# Mutants of a minibinder designed against 3-hydroxylacyl-ACP dehydratase

The target was 3-hydroxylacyl-ACP dehydratase from Methylothermaceae.

Target sequence: MNYPPRRFPITELLPQRGVMRLVDEVVEITDETARTALTVRDDPLFLLEPGRVPAWVGLEYMAQTVAVWSGYHCLHRGEPIRAGLLLGTRRFEAAVDHFPVGQKLCVRARRVFRAANDMCVFDCAIEAGRPLADARLNVLLPQDLKAYLERADEV

Starting binder sequence: MVDLERLEEKLAKIVKKLEDDDDYDYVAEAGYDEETGEFYVRLIVRNRKTNEVFAFLLSVGEDDIEILDSVLDKLARR

Predicted structure:
């Protein structure tokens, strides 16, 4: 089922707000997928070489797209947005080494698995007219972050 | 008392460990956003040999800064 892309502004969906937010707009959300768009920013934190961002920083674009998916479905159910903890990926695969500042990117996330412990697996990709990068993300989306962190200390 | 400076000091220790090892690329930031009233941590680490990438992204309100302090302690042990 496809949801209208403008039902909620991205600022209402994404827990990364203000200076933390890197994705610019929601293009599409369905039951299992989200797509976002962004323009690569001229931000010195990410510019490890002049005028371009390393492609592996794209994991964060993917992570924020997952967070958009999660936020939309939480708000659709009338629930608070979850903070989510990203755990990582086994491999980040890219056809390019960098994204130049000003490049427009489309980012996709598709949930492929949900485990019993608030862990989800997403297939994610970045495109700009052609595939540029992909990864499978293991993402933790706890309902209660404080409770999760207390249990993690005990294990 | 936990404040932004303490968070920055803890993140800097994690970064120092990464810098001492030739195998990692990273982006790291701890900050406070006056417009949202939130403290935040961003850490992205790439293992150059395996292409594994770890990302940790968390923002909390002012009353919850101790959550970030606790998470940074856990990240430092890894």
């Amino acid at each position: 089922m496809n949801y209208p892309p403008r039902r909620f502004p991205i600022t209402e969906l994404l827990p990364q707000r203000g200076v933390m937010r890197l994705v610019d707009e929601v293009v599409e959300i369905t039951d299992e997928t989200a797509r976002t768009a962004l323009t690569v920013r001229d931000d010195p934190l990410f510019l490890l070489e002049p005028g371009r961002v390393p492609a592996w920083v794209g994991l964060e674009y993917m992570a924020q797209t997952v967070a958009v998916w999660s936020g939309y479905h939480c708000l659709h159910r009338g629930e608070p947005i979850r903070a989510g903890l990203l755990l990582g990926t086994r491999r980040f695969e890219a056809a390019v080494d960098h994204f130049p500042v000003g490049q427009k990117l489309c980012v996709r996330a598709r949930r492929v698995f949900r485990a019993a412990n608030d862990m989800c697996v997403f297939d994610c990709a970045i495109e700009a007219g052609r595939p540029l990068a992909d990864a499978r993300l293991n993402v933790l989306l706890p309902q209660d972050l404080k409770a999760y962190l207390e249990r993690a200390d005990e294990v | 008392m936990v404040d932004l400076e303490r968070l920055e000091e803890k993140l800097a220790k994690i970064v120092k460990k990464l810098e001492d090892d030739d195998d990692y690329d990273y982006v790291a930031e701890a900050g406070y956003d006056e417009e949202t009233g939130e403290f935040y941590v961003r850490l992205i680490v790439r293992n150059r040999k395996t292409n594994e990438v770890f990302a940790f992204l968390l923002s909390v309100g002012e009353d919850d800064i101790e959550i970030l302090d606790s998470v940074l302690d856990k990240l430092a042990r890894r």

All structures and binding effects described here were computational predictions, not measurements.

## D33A and R42Q

With D33A and R42Q, predicted target engagement was greatly reduced relative to the starting sequence. Binder D33 and R42 had hydrogen-bonded to the target backbone at V19 and M20, respectively, and R42 had formed a salt bridge with target E60. The mutant could not be placed reliably, perhaps because these polar anchors were disrupted.

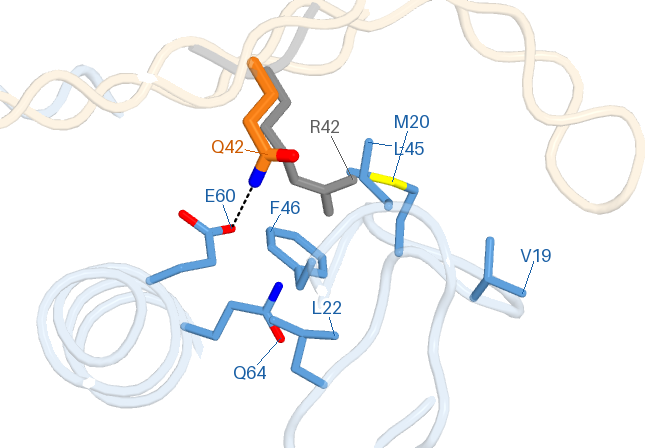
R42Q near target V19, M20, F46 and E60, with the old side chain gray, the new one orange and target residues blue. These views use one predicted model apiece and draw its polar contacts as dashes; the text counts only contacts that most of the models share.

## D64W and K74N

Once D64W and K74N were in the sequence, predicted affinity was much lower. Binder loop residue D64 had made no persistent contact, whereas K74, on helix 2, had paired with target D153. Removing that charge or adding a bulky loop residue may have mattered, but no reliable complex emerged to distinguish the two.

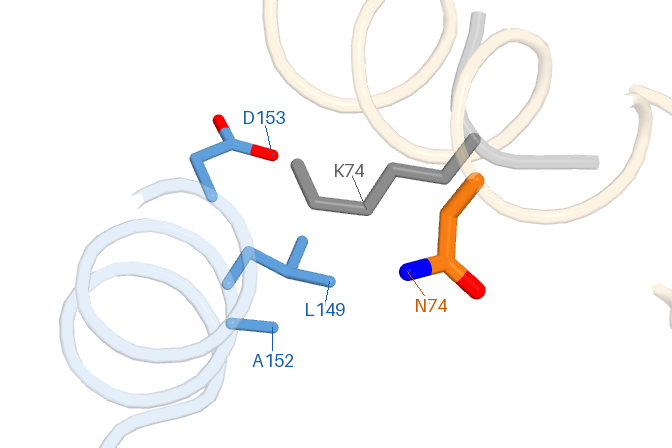
K74N near target L149, A152 and D153.

## D25W, R46M and I67E

The computed effect of D25W, R46M and I67E was much weaker binding. Binder D25 and R46, on strands 1 and 2, had rested against target W56, and I67, on helix 2, against target L145 and K146. Glutamate plausibly suited that partly nonpolar contact poorly, although the mutant's binding mode was uncertain.

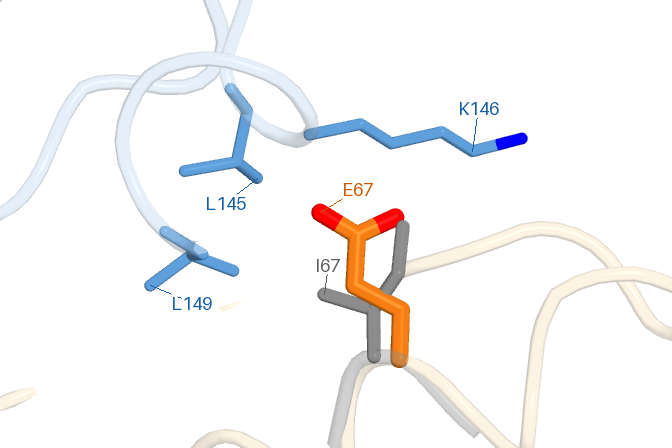
I67E, superimposed on the parent pose, near target L145, K146 and L149.

## R42F, F56V and D64N

With R42F, F56V and D64N in place, the binder was predicted to bind less well. On strand 2, F42 lay against target M20, L45, F46 and E60 but lacked arginine's salt bridge and hydrogen bond, suggesting that packing could not replace them. Binder position 56 shifted from target L85 to L86, and N64 only grazed target K146.

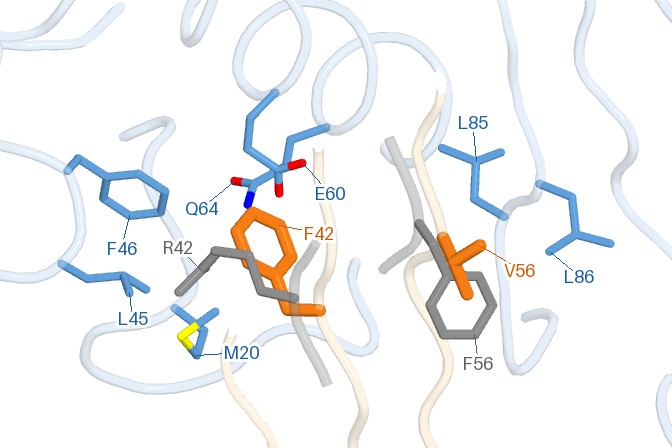
R42F and F56V near target M20, F46, E60, L85 and L86.

## V27P and L58R

Swapped into the parent sequence, V27P and L58R impaired modelled binding. Binder P27 kept the contacts with target L45, F46 and W56, but proline lacks a backbone NH and may have strained strand 1. On strand 3, R58 only brushed target A83 and L145, where leucine had packed. The hydrogen bonds to target V19 and M20 also disappeared.

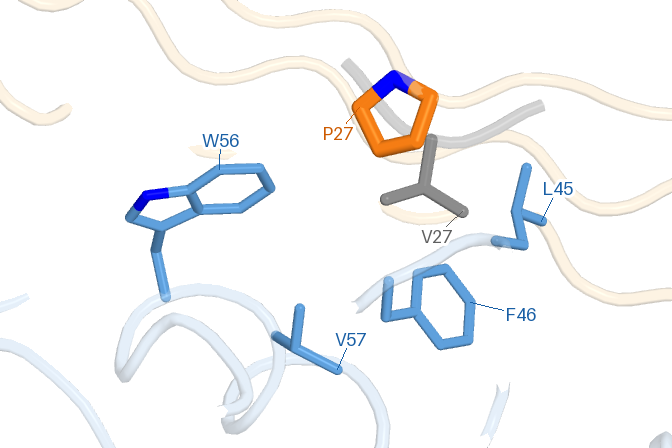
V27P near target L45, F46 and W56.

## V60M and S70L

Introducing V60M and S70L raised the binder's predicted affinity, and both mutations entered the parent sequence. Neither original residue had contacted the target consistently. L70, on helix 2, now packed against target L149, while M60, on strand 3, lightly touched target L145. Added nonpolar contact with this target helix probably outweighed the lost hydrogen bond between binder D33 and target V19.

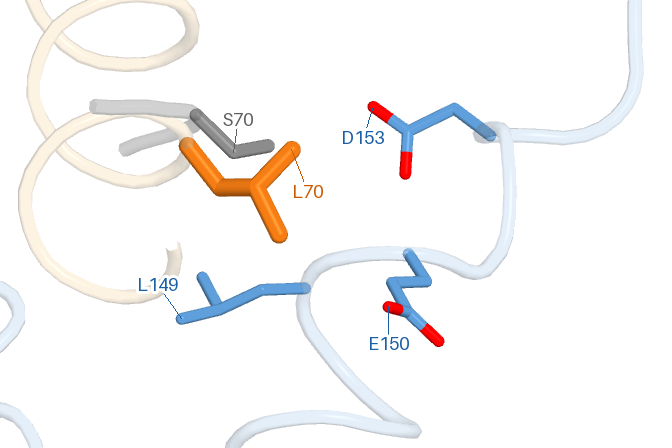
S70L near target L149, E150 and D153.

## Y26N and R42H

With Y26N and R42H, computed target engagement fell far below that of the new parent sequence. Binder R42 had here bonded to the backbone of target V19 and paired with target D43. The shorter, largely neutral H42 merely rested on target F46 and E60, which may explain the decline. On strand 1, Y26N removed a marginal contact with target L48.

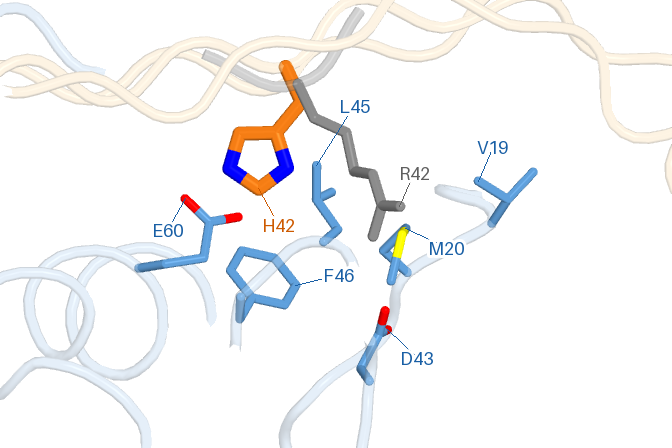
R42H near target V19, D43, F46 and E60.

## Y40I, E52D and V53W

Once the binder carried Y40I, E52D and V53W, its expected affinity was far lower. Binder Y40 had covered target V19 and M20, and E52 had touched target R90. V53, on strand 3, had sat against target W56, L59 and F92, with a backbone hydrogen bond to target T89. Tryptophan may have been too large there, but no dependable pose was obtained.

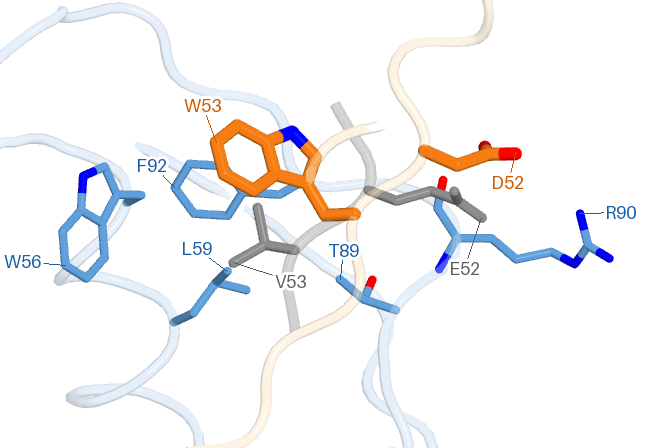
V53W and E52D near target W56, L59, T89, R90 and F92.

## V53M and L70Y

The predicted effect of V53M and L70Y was weaker binding. Binder M53 retained valine's partners and the backbone bond to target T89, while Y70 stayed on target L149 and added a hydrogen bond to its backbone. These contacts did not explain the decline, although elsewhere binder R42 lost its salt bridge with target D43.

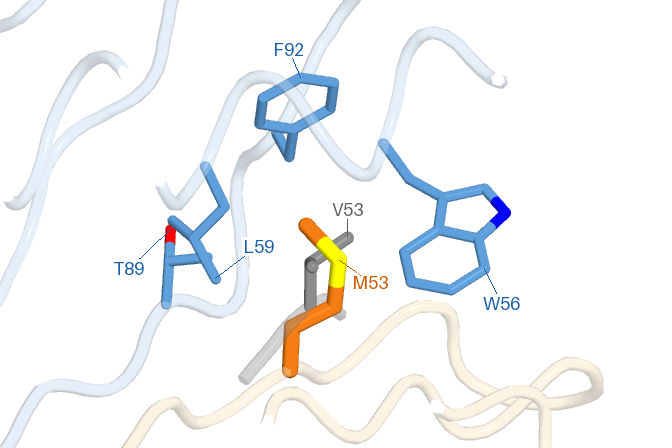
V53M near target W56, L59, T89 and F92.

## E29D and F56Y

With E29D and F56Y in place, the mutant was expected to bind about as well as the parent sequence, which was retained. Binder D29, on strand 1, still touched target L45, and Y56, on strand 3, still lay against target L85. Preserving the negative charge and the aromatic ring apparently sufficed.

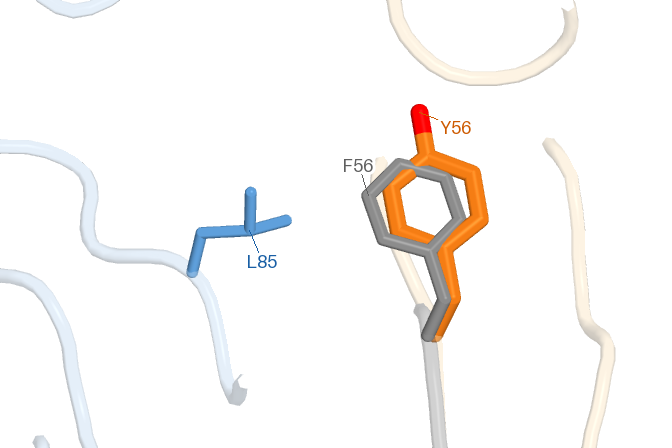
F56Y beside target L85.

## R46H, A55T and S59Q

Placed in the parent sequence, R46H, A55T and S59Q boosted predicted binding and were carried forward. Binder H46 kept arginine's packing against target W56 and added a hydrogen bond to it. Where A55 had scarcely reached the target, T55 packed against target L59 and E60 and hydrogen-bonded to the latter. Binder Q59 extended serine's contact with target M20 to target Q16 and R17, bonding to the R17 backbone. Each mutation thus added a hydrogen bond from the binder's sheet, a plausible source of the gain, though none was tested alone.

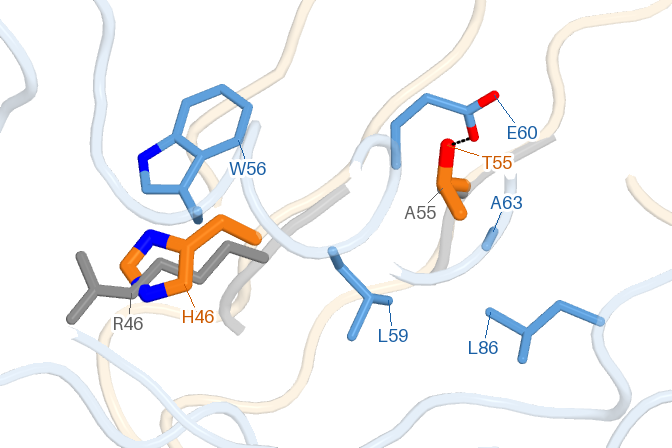
A55T and R46H near target W56, L59 and E60.

## L18I and L57G

Introducing L18I and L57G raised computed affinity, and this mutant became the parent sequence. Binder position 18, on helix 1, had no stable target contact before or after. On strand 3, L57 had packed against target M20 and E60 and bonded through its backbone to target Q16, whereas G57 only skimmed target M20. These losses did not explain the gain. Removing the side chain may have let the neighboring target loop settle, since binder D33 regained its bond to target V19 and binder T36 again touched target R17.

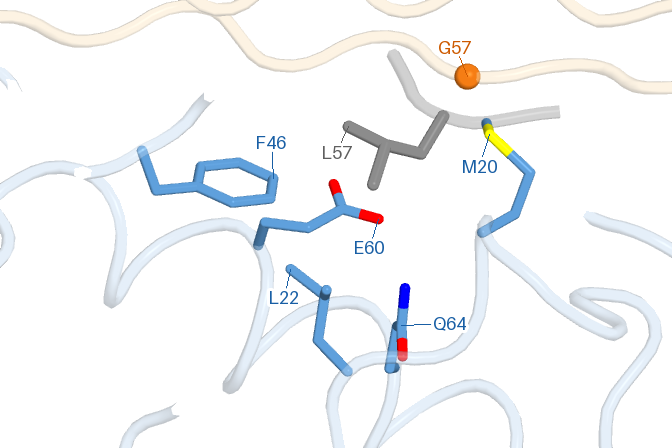
L57G near target M20, L22, E60 and Q64.

## T55I and R77Y

With T55I and R77Y, modelled target engagement was reduced relative to the parent sequence. Binder I55 packed against target L59 and L86 but had no hydroxyl to offer target E60. On helix 2, R77 had bonded to the backbone of target D153, whereas Y77 made no lasting contact. Either missing hydrogen bond could have contributed.

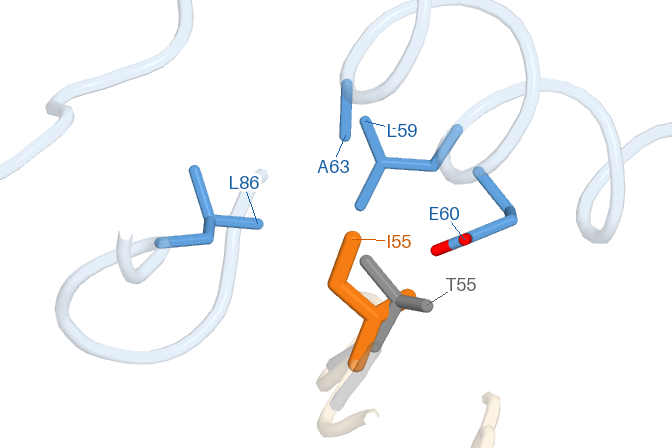
T55I near target L59, E60 and L86.

## R42Y and I67N

Once R42Y and I67N were present, predicted affinity was much lower. Binder Y42 preserved the hydrogen bond to target M20 but could not form the salt bridge with target E60. Binder I67 had packed against target L149, whereas the polar N67 lay against target K146. The mutant probably suffered from losing a charge pair, a nonpolar contact or both.

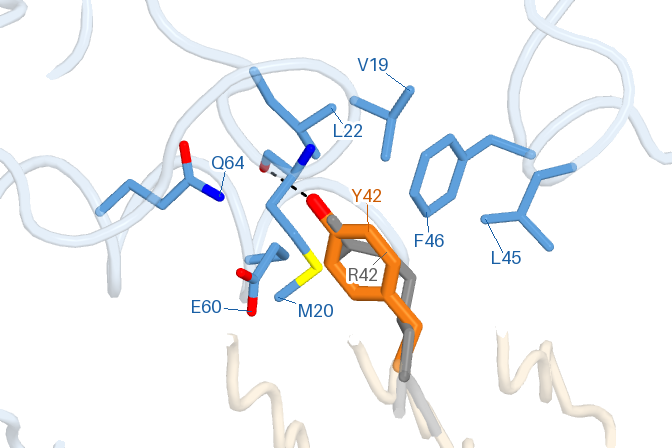
R42Y near target M20, F46 and E60.

## V41I and D64Q

The expected effect of V41I and D64Q was far weaker binding. In this parent sequence, binder D64 formed a salt bridge with target K146, and the neutral Q64 lost that contact altogether. Binder position 41 only grazed target M20 with either side chain, but adjacent R42 lost its pairing with target E60. The two broken salt bridges offered a likely explanation.

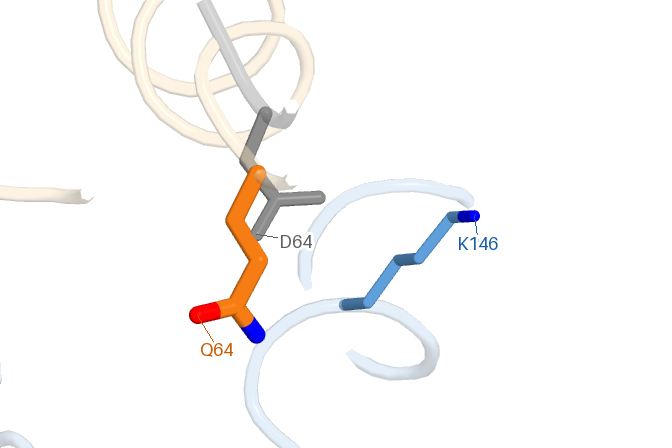
D64Q beside target K146.

## V41G and V53L

With V41G and V53L in place, the binder was predicted to bind much worse. Binder L53 kept target L59 and F92 and reached target W56, but lost the backbone hydrogen bond to target R90. G41 remained marginal to the interface. Because valine favors β-strands, both mutations may have loosened the binder's sheet.

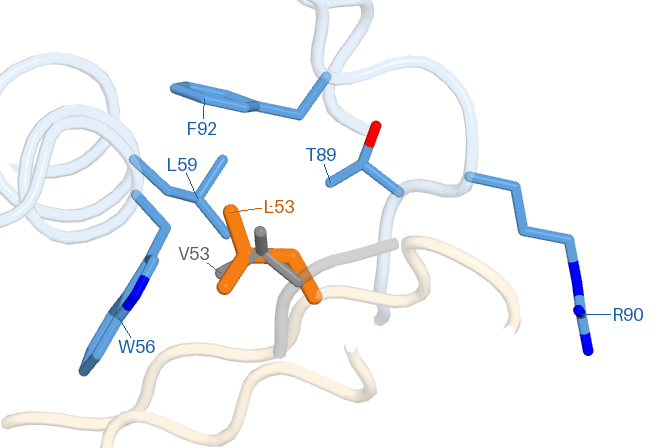
V53L near target W56, L59, R90 and F92.

## A28V and R42I

Swapped into the parent sequence, A28V and R42I severely impaired computed binding. Binder position 28, on strand 1, hardly touched target L45 in either form. I42 still packed against target M20 and F46 but made neither the hydrogen bond to M20 nor the salt bridge with target E60, again suggesting a need for arginine's charged tip.

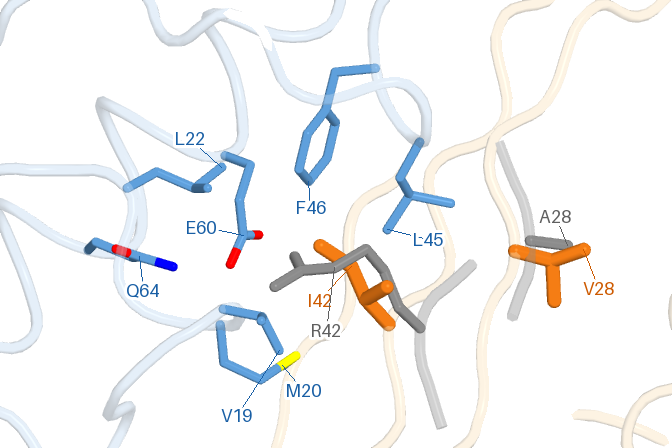
R42I and A28V near target M20, L45, F46 and E60.

## E29K and H46R

Introducing E29K and H46R sharply lowered predicted affinity. Restoring arginine at binder position 46 kept the packing against target W56 but removed the hydrogen bond, and binder V53 lost its backbone bond to target R90. This was consistent with a preference for histidine. However, binder K29, though still against target L45, reversed a charge and may have shared responsibility.

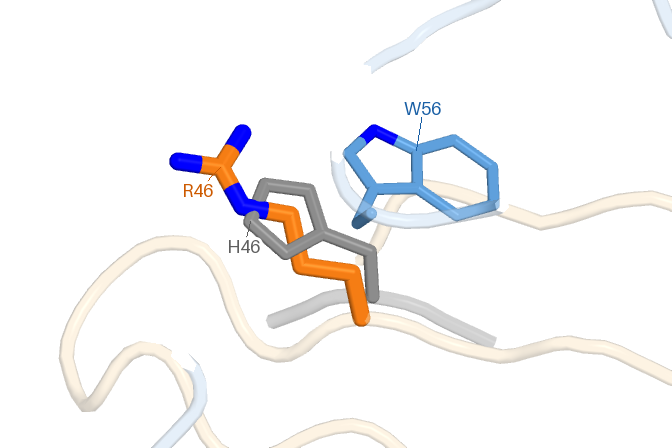
H46R beside target W56.

## Final design and target preferences

The best design combined L18I, R46H, A55T, L57G, S59Q, V60M and S70L. It was predicted to bind far better than the starting sequence, with a confidently modelled interface.

Final binder sequence: MVDLERLEEKLAKIVKKIEDDDDYDYVAEAGYDEETGEFYVRLIVHNRKTNEVFTFGLQMGEDDIEILDLVLDKLARR

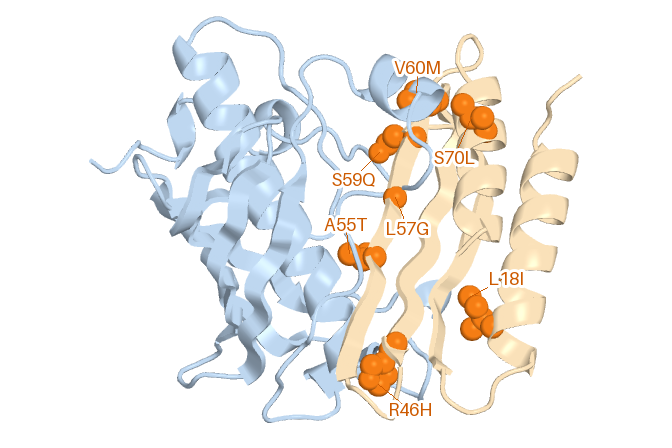
The final complex, with the target pale blue, the binder pale orange and side chains that differ from the start as orange spheres.

The predictions favored a binder sheet that combined packing with well-placed polar groups, although mutations were always tested together and individual roles remained inferences. Arginine suited binder position 42, where it engaged target E60 and the M20 backbone, and every mutant lacking it fared worse. Hydrogen-bonding side chains were favored at binder H46, T55 and Q59, facing target W56, E60 and R17, respectively. Compact valine suited binder position 53, beside target L59 and F92, where strand 3 paired with the target backbone. Binder V27 covered the nonpolar patch around target L45 and F46, position 56 accepted phenylalanine or tyrosine, and position 57 needed no side chain.

Near target L145 to E150, the predictions favored nonpolar binder residues M60, I67 and L70, with acidic D64 opposite target K146. They disfavored mutants that removed the charge at binder position 42 or 64, enlarged V53, made position 67 polar, or gave up the hydrogen bonds at positions 46 and 55. Proline at binder position 27, lysine at 29 and replacements of V41 likewise appeared only in mutants predicted to bind more weakly.